A minibinder against a bacterial corrinoid adenosyltransferase

The surface covered by the binder was a largely helical face of the enzyme, rich in arginine, with a loop at one end and some hydrophobic side chains at the other. The 78-residue binder lay across it with two helices and the loop between them. Nothing was measured, and all structures and outcomes here are computed predictions.

Target: METNNIIKITKASRMKITTKKGDTGRTSLLDKNKLVAKTDLRKVINGTLDEVNSVLGLARASCPMTSFQRLILRVQEELFMIGSEVAASPDDVAKVKNRISARHVRRLENGMNSIEKRMPMPENFVVPGTTQVSAMLDIARTFVRRAERSAVEARNSGIITSTHLMKYFNRLSDYLFTLARYYEFVSSGKAEWPPPRKW

Starting binder: SERQIKLKIEDIKDILQEIAELAADYQGAVDPSESADPSDPKSPEEIEEEMRAIIEDLIKVMEELIEVMQELIELLKQ

Predicted complex (target, then binder):
Amino acid sequence: METNNIIKITKASRMKITTKKGDTGRTSLLDKNKLVAKTDLRKVINGTLDEVNSVLGLARASCPMTSFQRLILRVQEELFMIGSEVAASPDDVAKVKNRISARHVRRLENGMNSIEKRMPMPENFVVPGTTQVSAMLDIARTFVRRAERSAVEARNSGIITSTHLMKYFNRLSDYLFTLARYYEFVSSGKAEWPPPRKW
Amino acid sequence: SERQIKLKIEDIKDILQEIAELAADYQGAVDPSESADPSDPKSPEEIEEEMRAIIEDLIKVMEELIEVMQELIELLKQ
């Protein structure tokens, strides 16, 4: 009884002092809170993707190497595709032409694979900040991880149904980590990432 | 300069791999029995559009490589 009201409150993110009724009515308030919560999730994801894209843009503008600029821009373009797909209602998502597909996921996986053949990967935690460009890629990586948490919540609520999109979120943070390390390797000529100091 | 040439060669290798995968996707789009990813079918027209974009990237990287090589040649004349 009261447990049902508490569950509805935690699911719908609503605030109701009387909780029983009034001009905001429990059923009407719950429906409105559910709509607001789903709208907030779409806005949170797209706002976080905008942050990722902005930091990637700074990294690309700061990067002196066209090869890395090209790789960063490809991710930025794919983030716009994700934003459009996330913004679409479930009834309209099939009408979005440029959606994330298995090929986009494979590109991230193949890119990481290719880089791993060109250099050894770090075996320990890496302290960000070796270069400005790699530090910005690491910032973008952390924003992607936050977006992925929101995307998992959106999938659980039915806002996101695409398996490829969820895989892309999952791979992208590792891709950006790998790209940041590759930039450091190419810039210095060394694959050296000493472990953080232990206190 | 040597590092720049090496990076552009790696770009070309990666782009050629993408082209090969798009060609396989195209074959699956015109003959579904050969589809590598039946869970996400694409029209042949979508794949052709992606192929054109990737080929434009290839041409751009090849032009950049030529420029770097021409700069190296000019340095060797000094």
């Amino acid at each position: 009884m009261e447990t049902n009201n508490i569950i509805k409150i935690t699911k719908a993110s609503r605030m109701k002092i009387t909780t029983k009724k009034g001009d905001t009515g429990r059923t009407s308030l719950l429906d409105k809170n559910k709509l607001v919560a789903k709208t907030d999730l779409r806005k949170v994801i797209n706002g976080t993707l905008d942050e990722v894209n902005s930091v990637l843009g700074l990294a690309r503008a700061s990067c002196p190497m066209t090869s890395f600029q090209r790789l960063i821009l490809r991710v930025q373009e794919e983030l716009f595709m994700i934003g459009s797909e996330v913004a679409a209602s479930p009834d309209d998502v099939a009408k979005v032409k440029n959606r994330i597909s298995a090929r986009h996921v494979r590109r991230l996986e193949n890119g990481m694979n290719s880089i791993e053949k060109r250099m050894p990967m770090p075996e320990n935690f890496v302290v960000p900040g070796t270069t400005q460009v790699s530090a910005m890629l690491d910032i973008a990586r952390t924003f992607v991880r936050r977006a992925e948490r929101s995307a998992v919540e959106a999938r659980n609520s039915g806002i996101i149904t695409s398996t490829h999109l969820m895989k892309y979120f999952n791979r992208l943070s590792d891709y950006l980590f790998t790209l940041a390390r590759y930039y450091e390797f190419v810039s210095s000529g060394k694959a050296e990432w000493p472990p953080p100091r232990k206190w | 300069s040597e590092r720049q040439i090496k990076l552009k060669i790696e770009d070309i290798k990666d782009i050629l791999q993408e082209i090969a995968e798009l060609a396989a996707d195209y074959q699956g789009a015109v003959d579904p029995s050969e589809s590598a990813d039946p869970s996400d079918p694409k029209s042949p027209e979508e794949i052709e559009e992606e192929m054109r974009a990737i080929i434009e990237d290839l041409i751009k990287v090849m032009e950049e490589l030529i420029e770097v090589m021409q700069e190296l040649i000019e340095l060797l004349k000094q």

Each variant was made from the best design so far and compared with it. Swaps always refer to binder residues.

E50K, in the second helix, produced much weaker predicted binding. The glutamate had formed a salt bridge with target R103, and the lysine variant could not be placed reliably on the target. Reversing the charge probably turned an attraction into a repulsion.

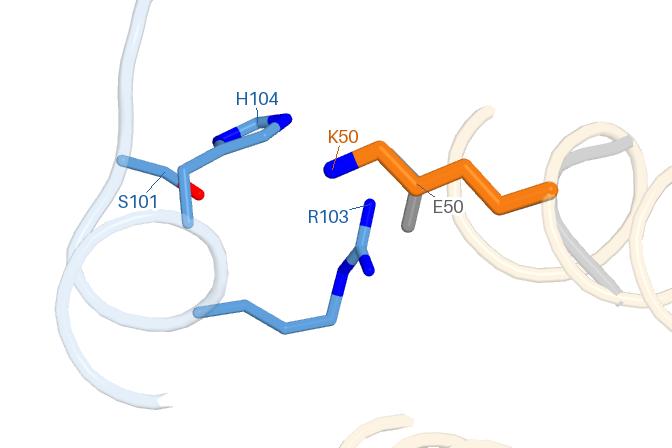
E50K overlaid on the earlier pose near target S101, R103 and H104, with the old side chain gray, the new one orange and target residues blue. Each close-up shows one of several predicted models, with close polar atoms joined by dashes; the text follows the consensus of the predictions, so the two can differ.

Introducing E18Y into the first helix loosened the modelled grip. E18 had paired with target R74 and R103 and rested against R107, whereas the tyrosine left the binder's position uncertain. A neutral ring was presumably a poor substitute for a carboxylate among these arginines.

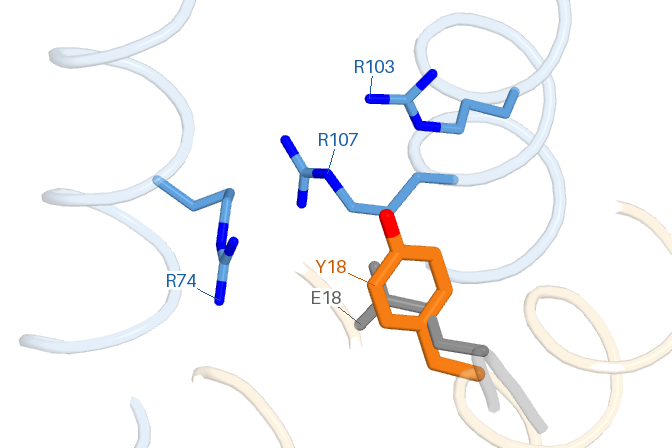
E18Y with target R74, R103 and R107.

In this binder, K42L/E49R boosted predicted binding, and the variant became the best design so far. In the loop, K42 had sat near the like charge of target R103, while the leucine only grazed target S101. In the second helix, E49 had no lasting contact, and the arginine just brushed target N98. The pose shifted, bringing binder I15 against target R70, and binder E18 traded R103 for R70. Relief of the repulsion is a plausible cause, although neither swap was tried alone.

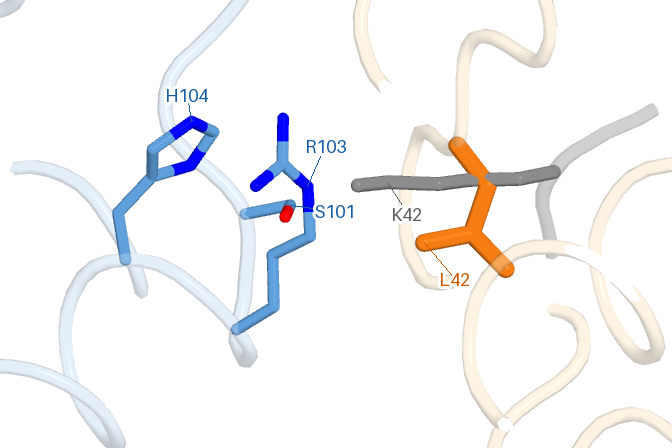
K42L with target S101, R103 and H104.

For D11Y, in the first helix, computed binding stayed about level, and the swap was not kept. The aspartate had hydrogen-bonded to target S67, whereas the tyrosine packed against S67, R70 and L71. The pose moved, and binder I15 and E18 lost hold of target R70. New packing seems to have roughly offset the losses.

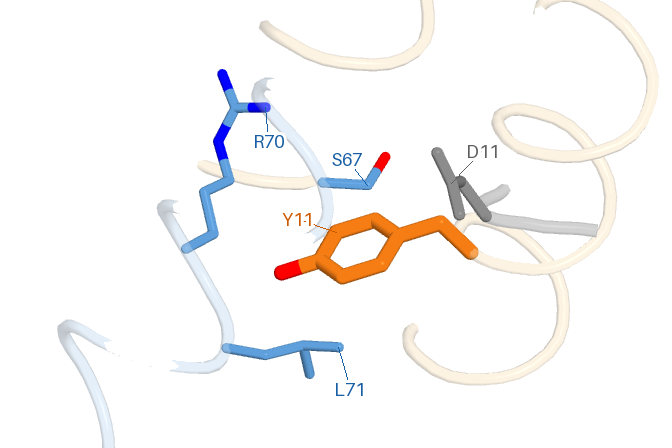
D11Y with target S67, R70 and L71.

With D11Q/E50M, expected affinity fell sharply. Binder D11 had bonded to target S67, and binder E50 by now bridged target R74 and R103, despite lying near the acidic E78. No dependable pose emerged with both acids neutralized. The earlier variants at these positions make E50 the stronger suspect, but the swaps were not separated.

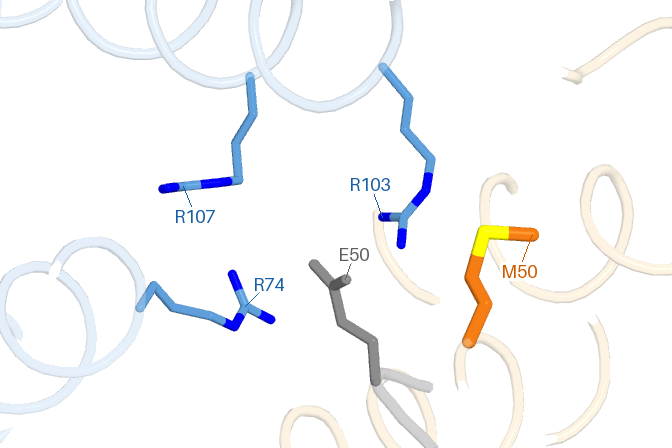
E50M overlaid on the earlier pose, with target R74, R103 and R107.

I54V, in the second helix, produced essentially unaltered predicted binding and was set aside. Both side chains made only glancing contact with target R74, which suggests that the extra carbon of isoleucine contributed little.

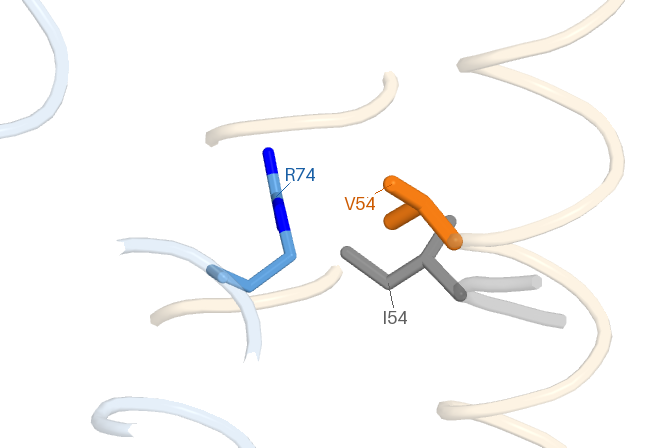
I54V with target R74.

Adding S43P/D57E weakened the modelled hold on the target. In the loop, proline gave up the hydrogen bond from S43 to target N98. In the second helix, the longer glutamate kept the packing of D57 against target R70 and added a salt bridge to it, while binder E18 lost its own bridge to R70. The new ion pair may merely have replaced an old one, leaving the loop's loss uncompensated.

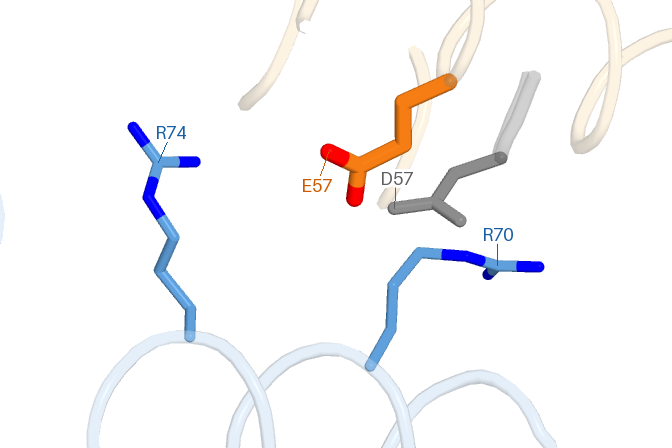
D57E with target R70 and R74.

The loop swaps D40S/P41E reduced predicted binding. D40 had nestled against target S101, A102 and H164, hydrogen-bonding to H164 and the backbone of A102, while P41 had lain against target R99 and S101. In the shifted pose the serine made no stable contact, and the glutamate bonded to H164. That bond apparently could not replace the close fit of the original pair.

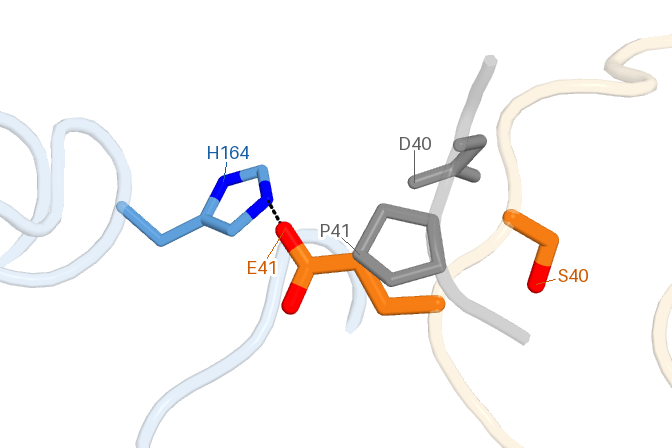
D40S/P41E with target H164, the old binder overlaid on the new pose.

For E46V/E50F, both in the second helix, computed binding went steeply downward. E46 had packed against target M81 and N98, paired with R103 and hydrogen-bonded to H104, while E50 had bridged target R74 and R103. The variant had no trustworthy pose, probably because hydrophobic side chains could not satisfy this charged pocket.

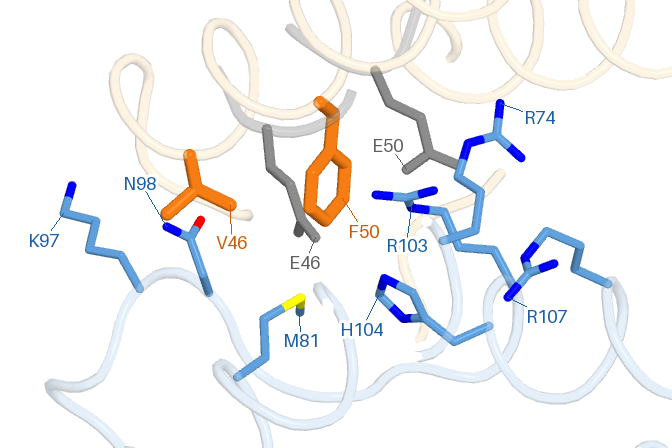
E46V/E50F overlaid on the earlier pose, with target residues including R74, M81, R103 and H104.

With P41V, expected affinity decreased. The valine did not keep the proline's packing against target R99 and S101, and the pose shifted. Since glutamate had also lost that packing, the proline ring may have both fitted the surface and held the loop in shape.

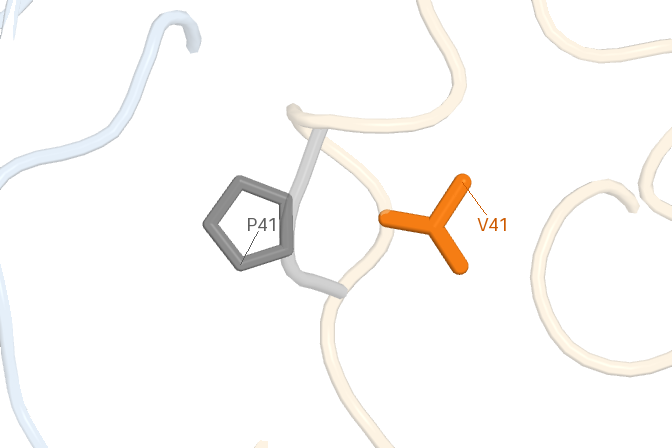
P41V, with the old binder overlaid on the new pose and no target residue near enough to draw.

D14N/D40S produced far weaker predicted binding. In the first helix, D14 had hydrogen-bonded to target S114 and paired with R118, while D40 had tied the loop to target A102 and H164. The model could not settle on a placement for the variant. Losing acids at separate parts of the interface may have been too much, though their shares are unknown.

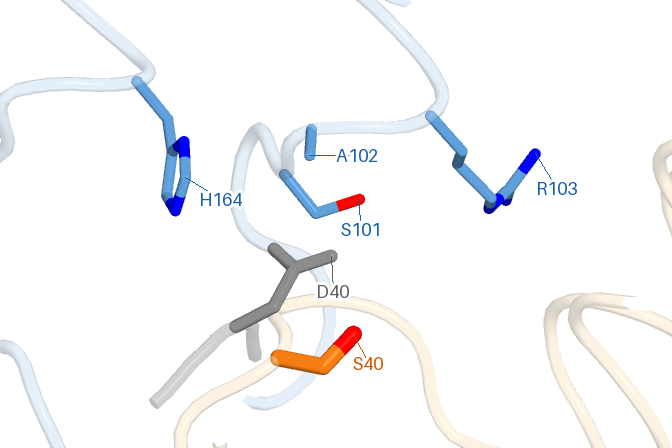
D40S overlaid on the earlier pose, with target S101, A102, R103 and H164.

Grafting L7F onto the first helix improved the modelled grip, and the swap was carried forward. Like the leucine, the phenylalanine packed against target V186, and the larger ring may have filled this hydrophobic corner better. Elsewhere, binder D57 gained a salt bridge to target R74 and binder D14 lost its bond to target S114, so the effect need not have been purely local.

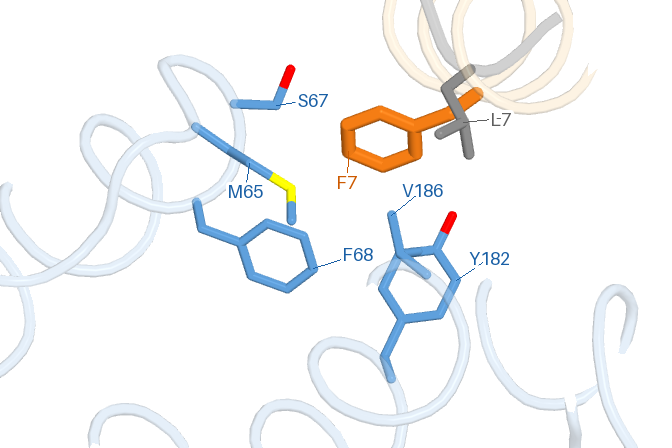
L7F with target M65, S67, F68, Y182 and V186.

In this design, E18Q/E46Q greatly reduced predicted binding. E18 had bridged target R70 and R74, but Q18 only skimmed those arginines and R107. Q46 still touched target N98 but lost the glutamate's contacts with M81, R103 and H104, and binder P41 came away from the target too. Glutamine is close to glutamate in shape, so the result points to charge at one or both positions.

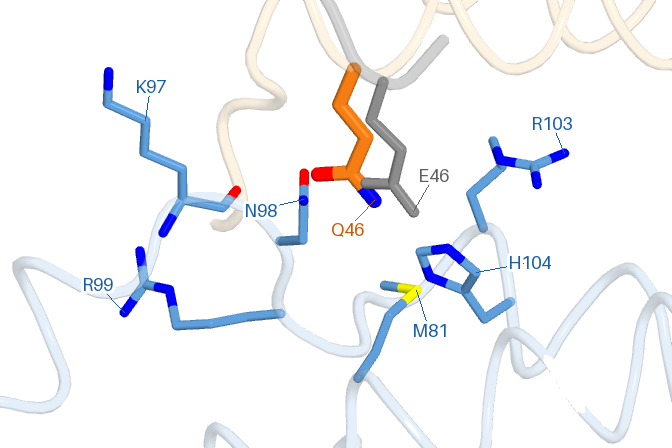
E46Q with target residues including M81, N98, R103 and H104.

For I54T, computed binding moved upward, giving a new best design so far. Where isoleucine had hardly reached target R74, threonine hydrogen-bonded to it. Binder E18 lost its bridge to R74, while binder E50 packed against that arginine and binder D14 regained target S114. Valine, of similar size, had made no real difference on an earlier design, so the hydroxyl was the likely source of the gain.

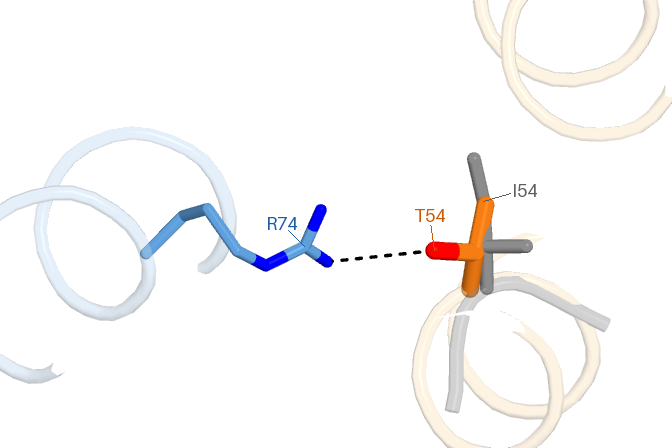
I54T with target R74.

With E46G, expected affinity dropped heavily. Glycine removed the side chain that had engaged target M81, N98, R103 and H104, and no convincing pose remained. Glycine may also have destabilized the helix, but the result agreed with the valine and glutamine variants in suggesting that this glutamate was an anchor.

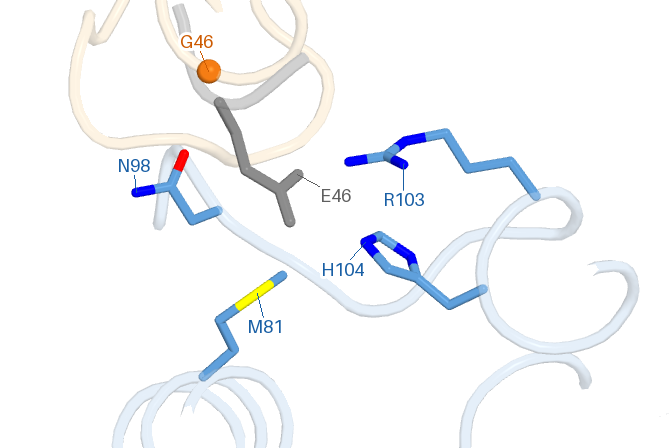
E46G overlaid on the earlier pose, with target M81, N98, R103 and H104.

R3Y/E64M produced much weaker predicted binding. Early in the first helix, R3 had hydrogen-bonded to the backbone of target V186 and touched G189, whereas tyrosine found no consistent partner. In the second helix, methionine replaced the hydrogen bond from E64 to target T66 with a faint contact, and binder K60 and V61 also left T66. This end of the interface seems to have relied on at least one of those polar bonds.

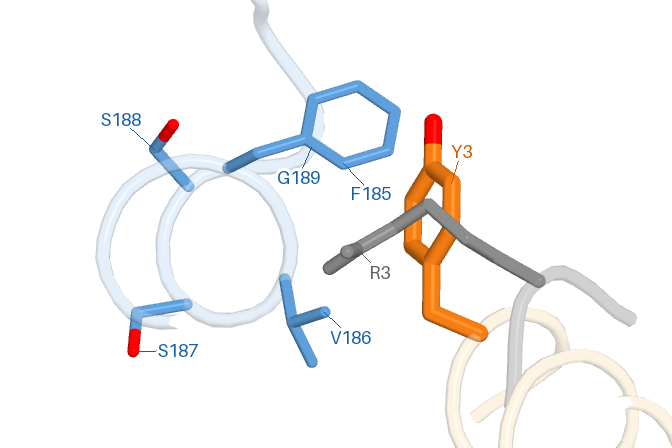
R3Y with target F185, V186, S187, S188 and G189.

The best design overall carried L7F, K42L, E49R and I54T. It had a confidently modelled interface and was predicted to bind far better than the starting binder.

Final binder: SERQIKFKIEDIKDILQEIAELAADYQGAVDPSESADPSDPLSPEEIEREMRATIEDLIKVMEELIEVMQELIELLKQ

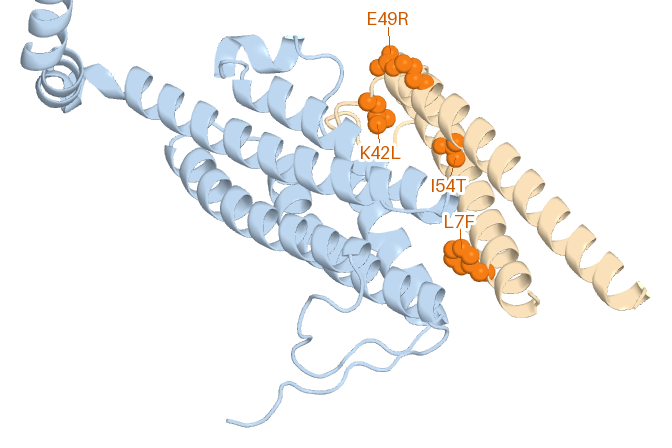
The final complex, with the target pale blue, the binder pale orange and side chains that differ from the start as orange spheres.

The predictions favored a binder that met the target's arginines with acids. Binder E46 and E50 formed the core around target R103 and R74, and E18 paired with target R70. Every variant that replaced one of these glutamates fared worse, whether the substitute was basic, hydrophobic, an amide or glycine. Binder E10 and D14 at target R118, and E21 and D25 at target R106, continued the pattern, though none was tested alone. The predictions also favored a small hydroxyl side chain at binder position 54, facing target R74, and an aromatic ring at position 7, which in the final design lay against target S67, F68, Y182 and V186. Binder position 11 tolerated either aspartate or tyrosine.

In the binder's loop, the models favored keeping P41 and, on the evidence of paired swaps, D40 and S43. Similarly paired evidence supported the hydrogen-bonding R3 and E64 at the other end. The changes to avoid were those that placed positive charge beside target R103, neutralized the central acids or disturbed the loop's fit.